Scientist: A tryptophan lies beside two phenylalanines on the strands of this site. The target is a PilZ domain-containing protein from a Nitrospirota bacterium, and the binder is a nanobody, numbered sequentially rather than by an antibody scheme.

The target sequence is: MREELRSTSAEEEALMDLRKIPRIRVHFRSFFSTSHQDGEGAVTDLSTKGCKIVSDRLVQPNTELEVWFFLPDHDRPLKVQLAEVRWTWGRDFGLEFLTMRSEDRDRIGQVLQDQEIGPRV

The starting binder is: QVQLQESGGGLVQAGGSLRLSCAASGRTISNYTMGWFRQAPGKEREFVATILSSGGSTYYTDSVKGRFTISRDNAKNTVYLQMNSLKPDDTAVYYCAAGPRSLTRIRNEDWYLYWGQGTQVTVSS

A model of the two together, with the target as the first chain:
């Protein structure tokens, strides 16, 4: 029971850590493609592990998709080869990134660093 | 996903005409910005023409203006490139490409998401 509680608590702590991964506010366009439809939307928050998209196209939780990000200061799109819809709320949905080239993961990291809040003086 | 297949390439004499077709499957093209690019041997792939999804506005690289016409037939899910007054410099592999309807950098190939395999156009003098 003690070890099982610690194991269960560790799993709950890991899930809480995933939910606490820093997200920053962003605003750029995206295109996504599922097995059934394509859509466009605005990316409104971003982390190393996921994002929120606002779109006129409705999606269902657990839908797998490809998504491209069209970053204003970049000369080519950033692609997430595989993402999954984790939640929906009205026209909003949240993605978890599942498969991404290391090059594109590094580009997301750079976006997050560039958007980080400056020194508080 | 949309799949694109070009056809209609071939050998043509300078001054002649050729019509390329790009048949799309998997999705309808009505909501896509559609483009044609070309790559001559030993050169970078370059923009030729684009037709927007809304309004049907068209754009061309300078060297083909007045000679080439891009069009679409949404009922046939097909994009065309009518090429008139062909020159040897038009010799290239021609590629059809699809981008999001809100695409703004229409001349930049990296912003087109889906591509065909290409069709060879050879213009002899």
């Amino acid at each position: 029971m003690r070890e099982e509680l610690r194991s269960t608590s560790a799993e709950e702590e890991a899930l809480m850590d995933l939910r606490k991964i820093p997200r920053i506010r962003v605003h750029f366009r995206s295109f996504f493609s599922t097995s059934h439809q394509d859509g466009e939307g605005a990316v409104t928050d971003l982390s190393t592990k996921g994002c929120k998209i606002v779109s006129d196209r409705l999606v269902q939780p657990n839908t797998e998709l490809e998504v491209w990000f069209f970053l204003p200061d970049h000369d080519r799109p950033l692609k997430v080869q595989l993402a999954e819809v984790r939640w929906t709320w009205g026209r909003d949905f949240g993605l978890e990134f599942l498969t991404m080239r290391s090059e594109d993961r590094d580009r997301i990291g750079q976006v997050l660093q560039d958007q980080e809040i400056g020194p508080r003086v | 996903q949309v799949q694109l297949q070009e056809s209609g390439g071939g050998l043509v004499q300078a001054g002649g005409s050729l019509r390329l077709s790009c048949a799309a499957s998997g999705r309808t093209i009505s909501n896509y910005t559609m483009g044609w690019f070309r790559q001559a041997p030993g050169k970078e792939r370059e923009f030729v023409a684009t037709i927007l999804s809304s309004g049907g506005s068209t754009y061309y690289t300078d060297s083909v203006k007045g000679r080439f016409t891009i069009s679409r037939d949404n009922a046939k899910n097909t994009v065309y490139l009518q090429m008139n007054s062909l020159k040897p410099d038009d010799t290239a592999v021609y590629y059809c490409a699809a981008g999001p309807r809100s695409l703004t950098r229409i001349r930049n190939e990296d912003w087109y998401l889906y591509w065909g395999q290409g069709t060879q156009v050879t213009v002899s003098s």

How do they meet?

Colleague: The binder's CDR3 covers the target's aromatic F31, W68 and F70 and reaches E40 and the loop around D75. CDR1 lies against target F31 and D38. Every structure and every change in binding here is computed, not measured.

Scientist: Does Y32→S in the binder's CDR1 gain or lose affinity relative to the starting template?

Colleague: It is predicted to lose a great deal. The tyrosine rests against target F31 and hydrogen bonds to D38. Serine keeps a hydroxyl but is probably too short to do either job. This design has no reliable pose, so its contacts are unknown.

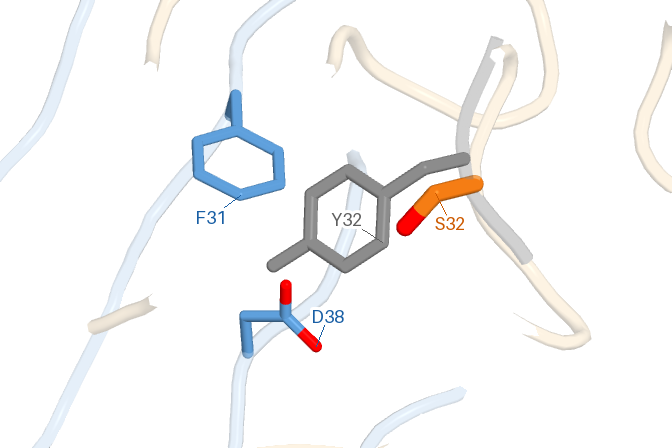
Y32→S near target F31 and D38, with the old side chain gray, the new one orange and target residues blue. Here and below, any dashes link polar atoms that lie close in one sampled model; the text goes by what most predictions agree on, which may be fewer bonds.

Scientist: How does R105→P/L113→D in CDR3 compare with the template?

Colleague: It falls far short in predicted affinity. Binder R105 hydrogen bonds to the backbone of target P72 and H74, while L113 nestles against target F31, W68 and F70. Proline cannot donate those bonds, and aspartate brings charge to an oily patch. Either could explain why no convincing complex emerges.

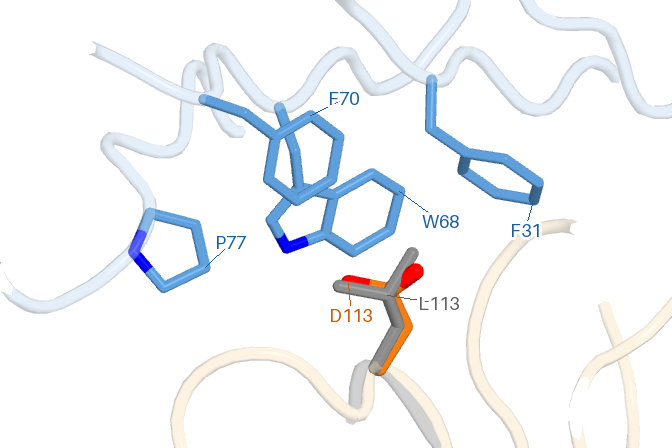
L113→D, laid onto the earlier design's pose, with target F31, W68, F70 and P77.

Scientist: Is R27→D in CDR1 likely to make the binder stickier?

Colleague: No, it is predicted to be less sticky. The arginine lies along target Q37 and D38, forms a salt bridge with D38 and hydrogen bonds to the backbone of T34. The new arrangement is uncertain, but a short acid would presumably trade attraction to D38 for repulsion.

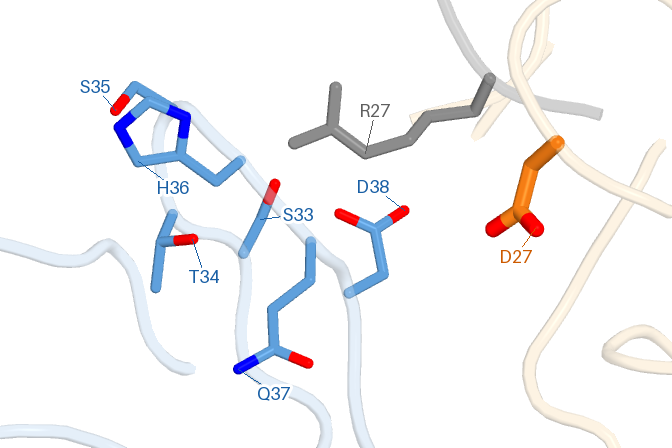
R27→D beside the target stretch from S33 to D38.

Scientist: Does Y114→H in CDR3 raise or lower affinity?

Colleague: It lowers the computed affinity. The tyrosine leans on target F31 and W68. Histidine is smaller and more polar, so it may cover those rings less well, though there is no dependable pose to check.

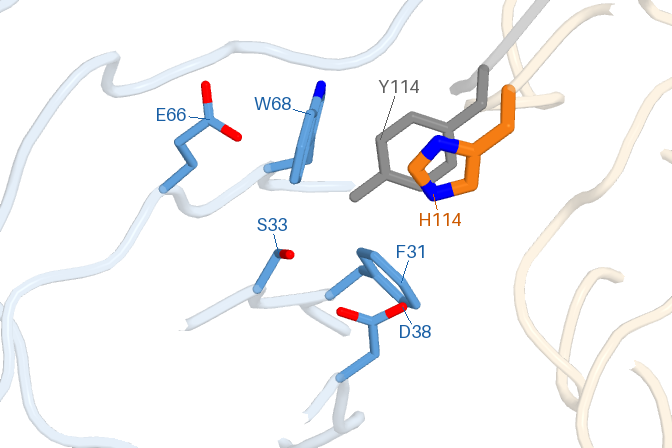
Y114→H with target F31, S33, D38, E66 and W68.

Scientist: Where does Y32→R stand against the template?

Colleague: Far below it in the prediction, and without a settled pose. Arginine could in principle pair with target D38, but that apparently cannot replace a ring that both touches F31 and presents a hydroxyl to D38.

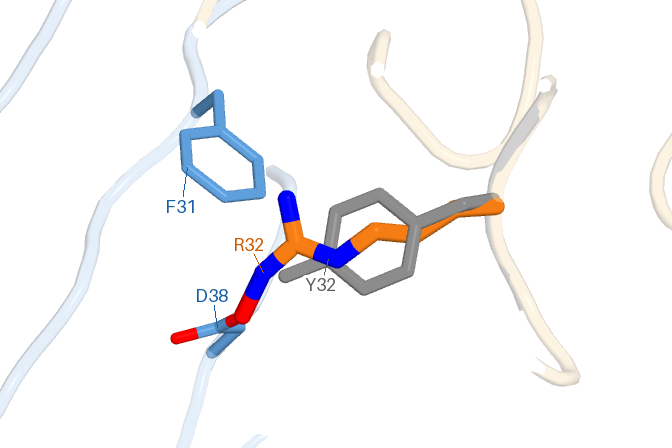
Y32→R with target F31 and D38.

Scientist: Would Y32→E make it stickier?

Colleague: No, it is expected to be far less sticky. The binder cannot be placed with confidence, but glutamate would remove the ring from target F31 and put a negative charge near D38. With small, basic and acidic replacements all faring badly, loss of the tyrosine's own contacts is the likeliest common cause.

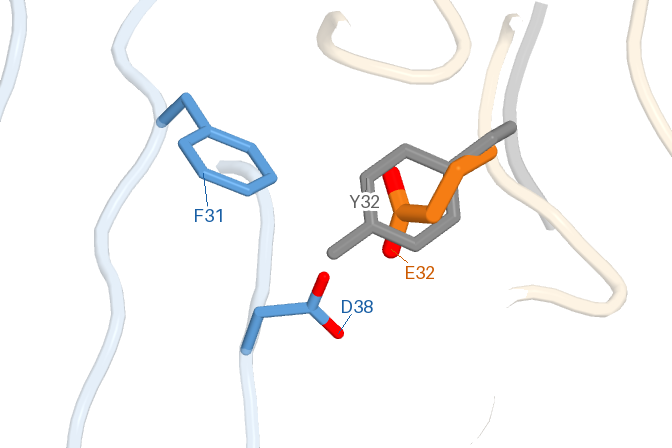
Y32→E with target F31 and D38.

Scientist: Does R27→E/Y32→F gain or lose affinity?

Colleague: It loses heavily in the prediction, leaving no trustworthy pose. Phenylalanine keeps the ring but lacks the hydroxyl that bonds to target D38, and glutamate reverses the charge that pairs with that same residue. CDR1 probably loses its hold on D38, though I cannot divide the blame between the substitutions.

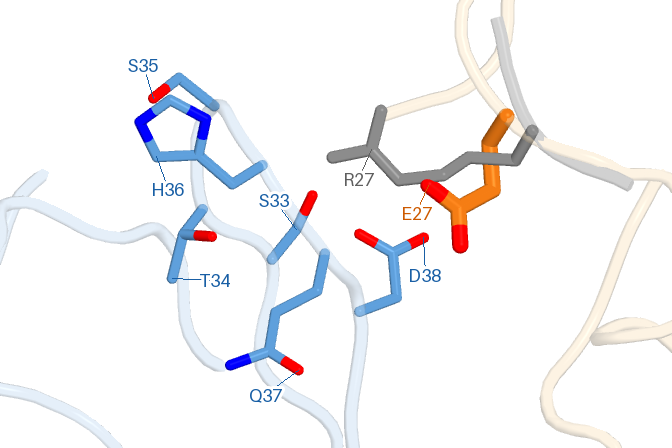
R27→E alongside target residues S33 through D38.

Scientist: How does R101→E/L113→F in CDR3 compare?

Colleague: Its modelled affinity falls far short of the template's. Binder R101 bonds through its backbone to target E40, so glutamate there would bring two acids close. Phenylalanine may be too bulky for the leucine's place among target F31, W68 and F70. Both are inferences, since the substitutions come together and the new contacts are unresolved.

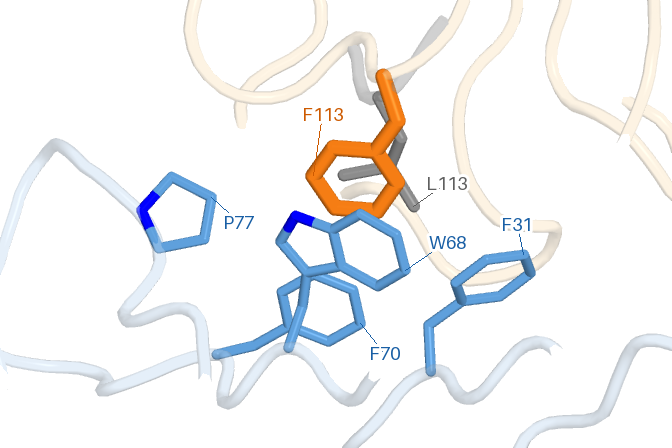
L113→F with target F31, W68, F70 and P77.

Scientist: Is P100→Y/L113→I, also in CDR3, likely to tighten binding?

Colleague: No, binding is predicted to be much weaker, with no clear docking arrangement. The proline fits against target F31, E40 and F70, sharing both phenylalanines with binder L113. Tyrosine could crowd that space and loosen the loop, while isoleucine branches closer to the backbone than leucine and may fit differently. Neither effect is isolated.

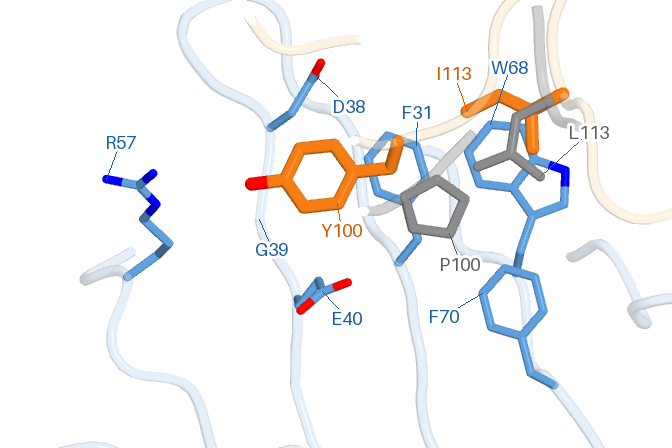
P100→Y/L113→I with target residues including F31, E40, W68 and F70.

Scientist: Does N108→L/D110→V in CDR3 gain or lose affinity?

Colleague: Neither, by the prediction, so the template stays. Leucine gives up the asparagine's hydrogen bond to the backbone of target D75 and finds no lasting contact, and binder W111 loses its bond to that backbone too. Valine lies against target R76, as the aspartate does. Either those bonds matter little or the valine makes up for them.

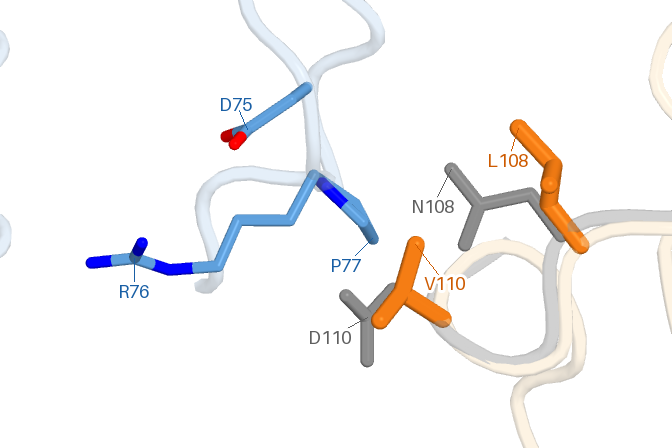
N108→L/D110→V with target D75, R76 and P77.

Scientist: How does S102→R/Y114→L in CDR3 measure up?

Colleague: It is predicted to fall far short, and its placement is unclear. The serine hydrogen bonds to target E40. Arginine might suit that acid, but it is much larger and target R29 is nearby. Leucine, meanwhile, removes the ring that meets target F31 and W68. Either or both could be responsible.

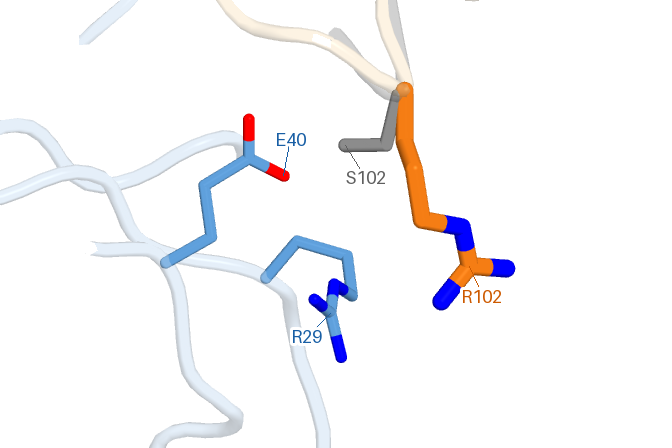
S102→R, laid onto the earlier design's pose, with target R29 and E40.

Scientist: Would L113→E alone make the binder stickier?

Colleague: No, it is computed to be far less sticky. No reliable pose results, but the leucine's neighbors are target F31, W68 and F70, and burying a carboxylate among them would cost it its water with little in return. This design shows that the position is sensitive by itself.

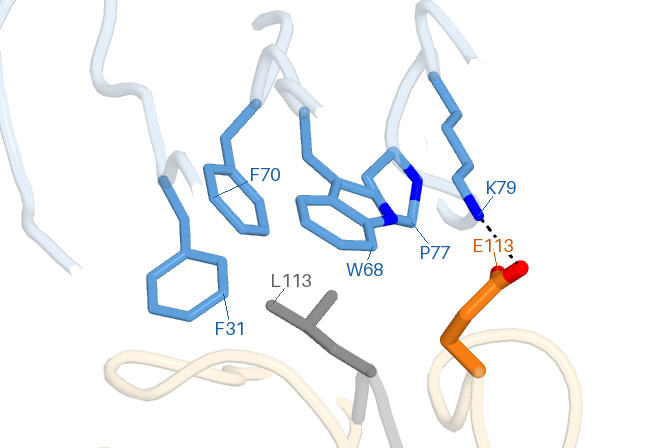
L113→E with target F31, W68, F70, P77 and K79.

Scientist: Does D110→F lose or gain affinity?

Colleague: It gains predicted affinity and becomes the new template. Both side chains lie against target R76. An acid looks like the natural partner for arginine, yet the aspartate makes no salt bridge in the model. A flat ring may make better use of the arginine's surface, perhaps through a cation–π interaction.

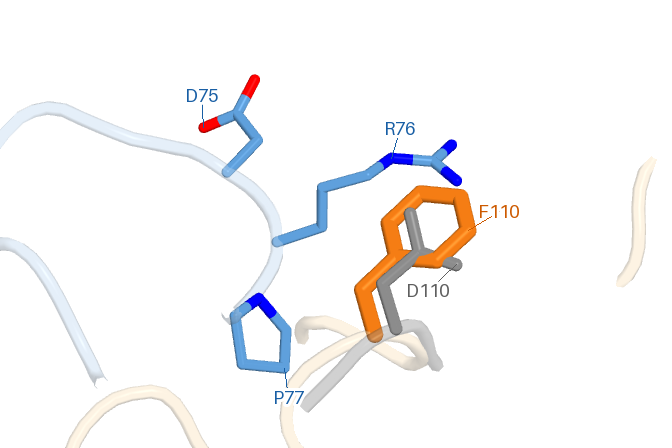
D110→F with target D75, R76 and P77.

Scientist: How does R101→H compare with the template that now carries F110?

Colleague: It falls short in predicted affinity, so R101 stays. Histidine keeps the backbone bond to target E40 and removes a positive charge near target R57. New hydrogen bonds also appear, from the backbone of binder Q1 to target S33, from binder R27 to the backbone of target Q37, and from binder Y114 to target E66. All of that looks helpful, so the contacts do not explain the loss.

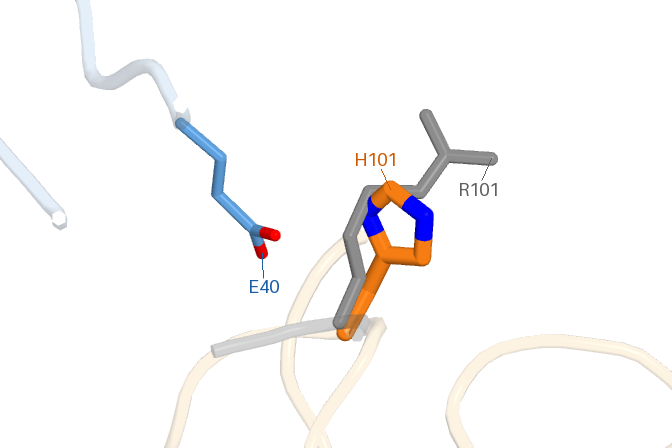
R101→H with target E40.

Scientist: Is L52→R/W111→E likely to make it stickier?

Colleague: Yes, it is predicted to be stickier, and both substitutions join the template. In CDR3, the tryptophan touches target F70 and D75. Glutamate keeps the F70 contact and adds a salt bridge to target R29, while binder F110 now reaches target D75. Position 52, in CDR2, has no persistent contact before or after. The salt bridge is a plausible cause, but neither substitution appears alone.

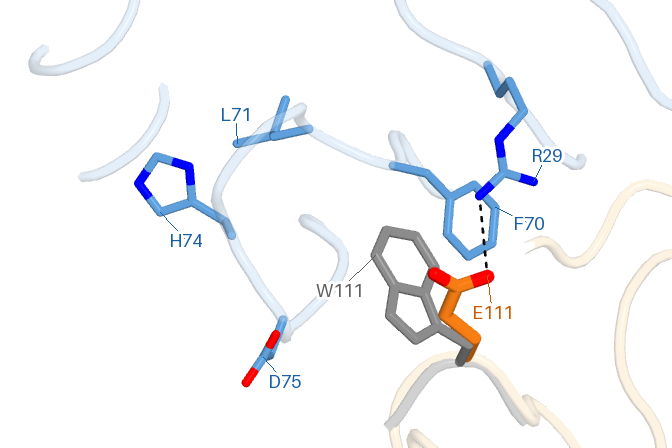
W111→E with target R29, F70, L71, H74 and D75.

Scientist: Does F110→W gain or lose affinity against that template?

Colleague: It loses affinity in the prediction, so phenylalanine is kept. Both rings rest on target D75 and R76, and the contacts offer no clear reason. The larger ring may simply fit this loop less comfortably.

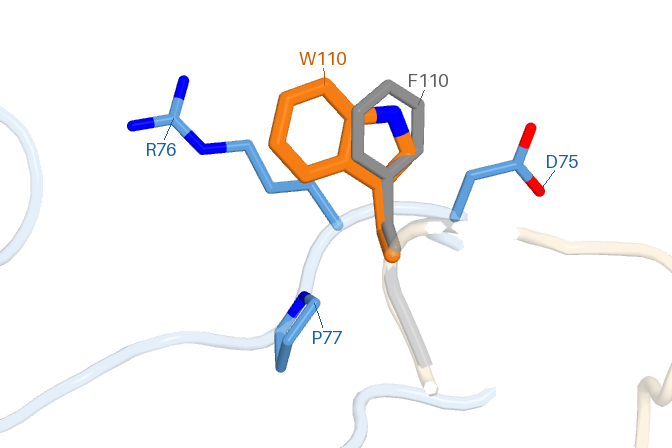
F110→W with target D75, R76 and P77.

Scientist: How does G55→D/R107→D compare?

Colleague: It closely matches the template in predicted affinity and is not carried forward. Neither binder position, 55 in CDR2 or 107 in CDR3, holds a stable contact before or after, which probably explains why the added negative charge matters so little.

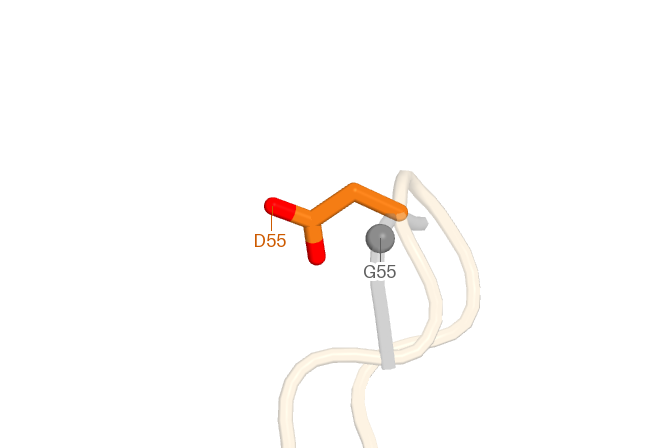
G55→D, with no target residue close enough to be drawn.

Scientist: Which design is best overall?

Colleague: The one carrying L52→R/D110→F/W111→E. It is predicted to bind far better than the start, and its modelled interface is moderately confident.

Its sequence is: QVQLQESGGGLVQAGGSLRLSCAASGRTISNYTMGWFRQAPGKEREFVATIRSSGGSTYYTDSVKGRFTISRDNAKNTVYLQMNSLKPDDTAVYYCAAGPRSLTRIRNEFEYLYWGQGTQVTVSS

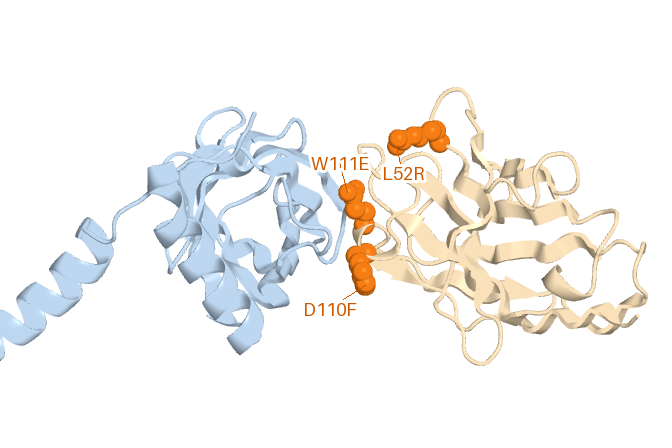
The whole final complex, with the target pale blue, the binder pale orange and the side chains of L52→R/D110→F/W111→E as orange spheres.

Scientist: So what does this target want from a binder?

Colleague: The predictions favor close, largely nonpolar cover for target F31, W68 and F70, supplied by binder Y32, P100, L113 and Y114. Around that patch they favor matched polar partners: binder R27 and the Y32 hydroxyl for target D38, and the R101 backbone and small S102 for target E40. At binder position 110, phenylalanine suits target R76 better than aspartate or tryptophan. Glutamate at 111 can pair with target R29, although its benefit is seen only together with binder R52. The evidence for P100 and S102 likewise comes only from paired substitutions.

On the binder, the predictions argue against an acid at 27 or 113, giving up the tyrosine at 32 or 114, and histidine at 101. Positions 55, 107 and 108 appear more tolerant, at least in these combinations. Overall, they favor preserving the contacts on the aromatic patch and adjusting the CDR3 side chains that face the target's arginines at its edge.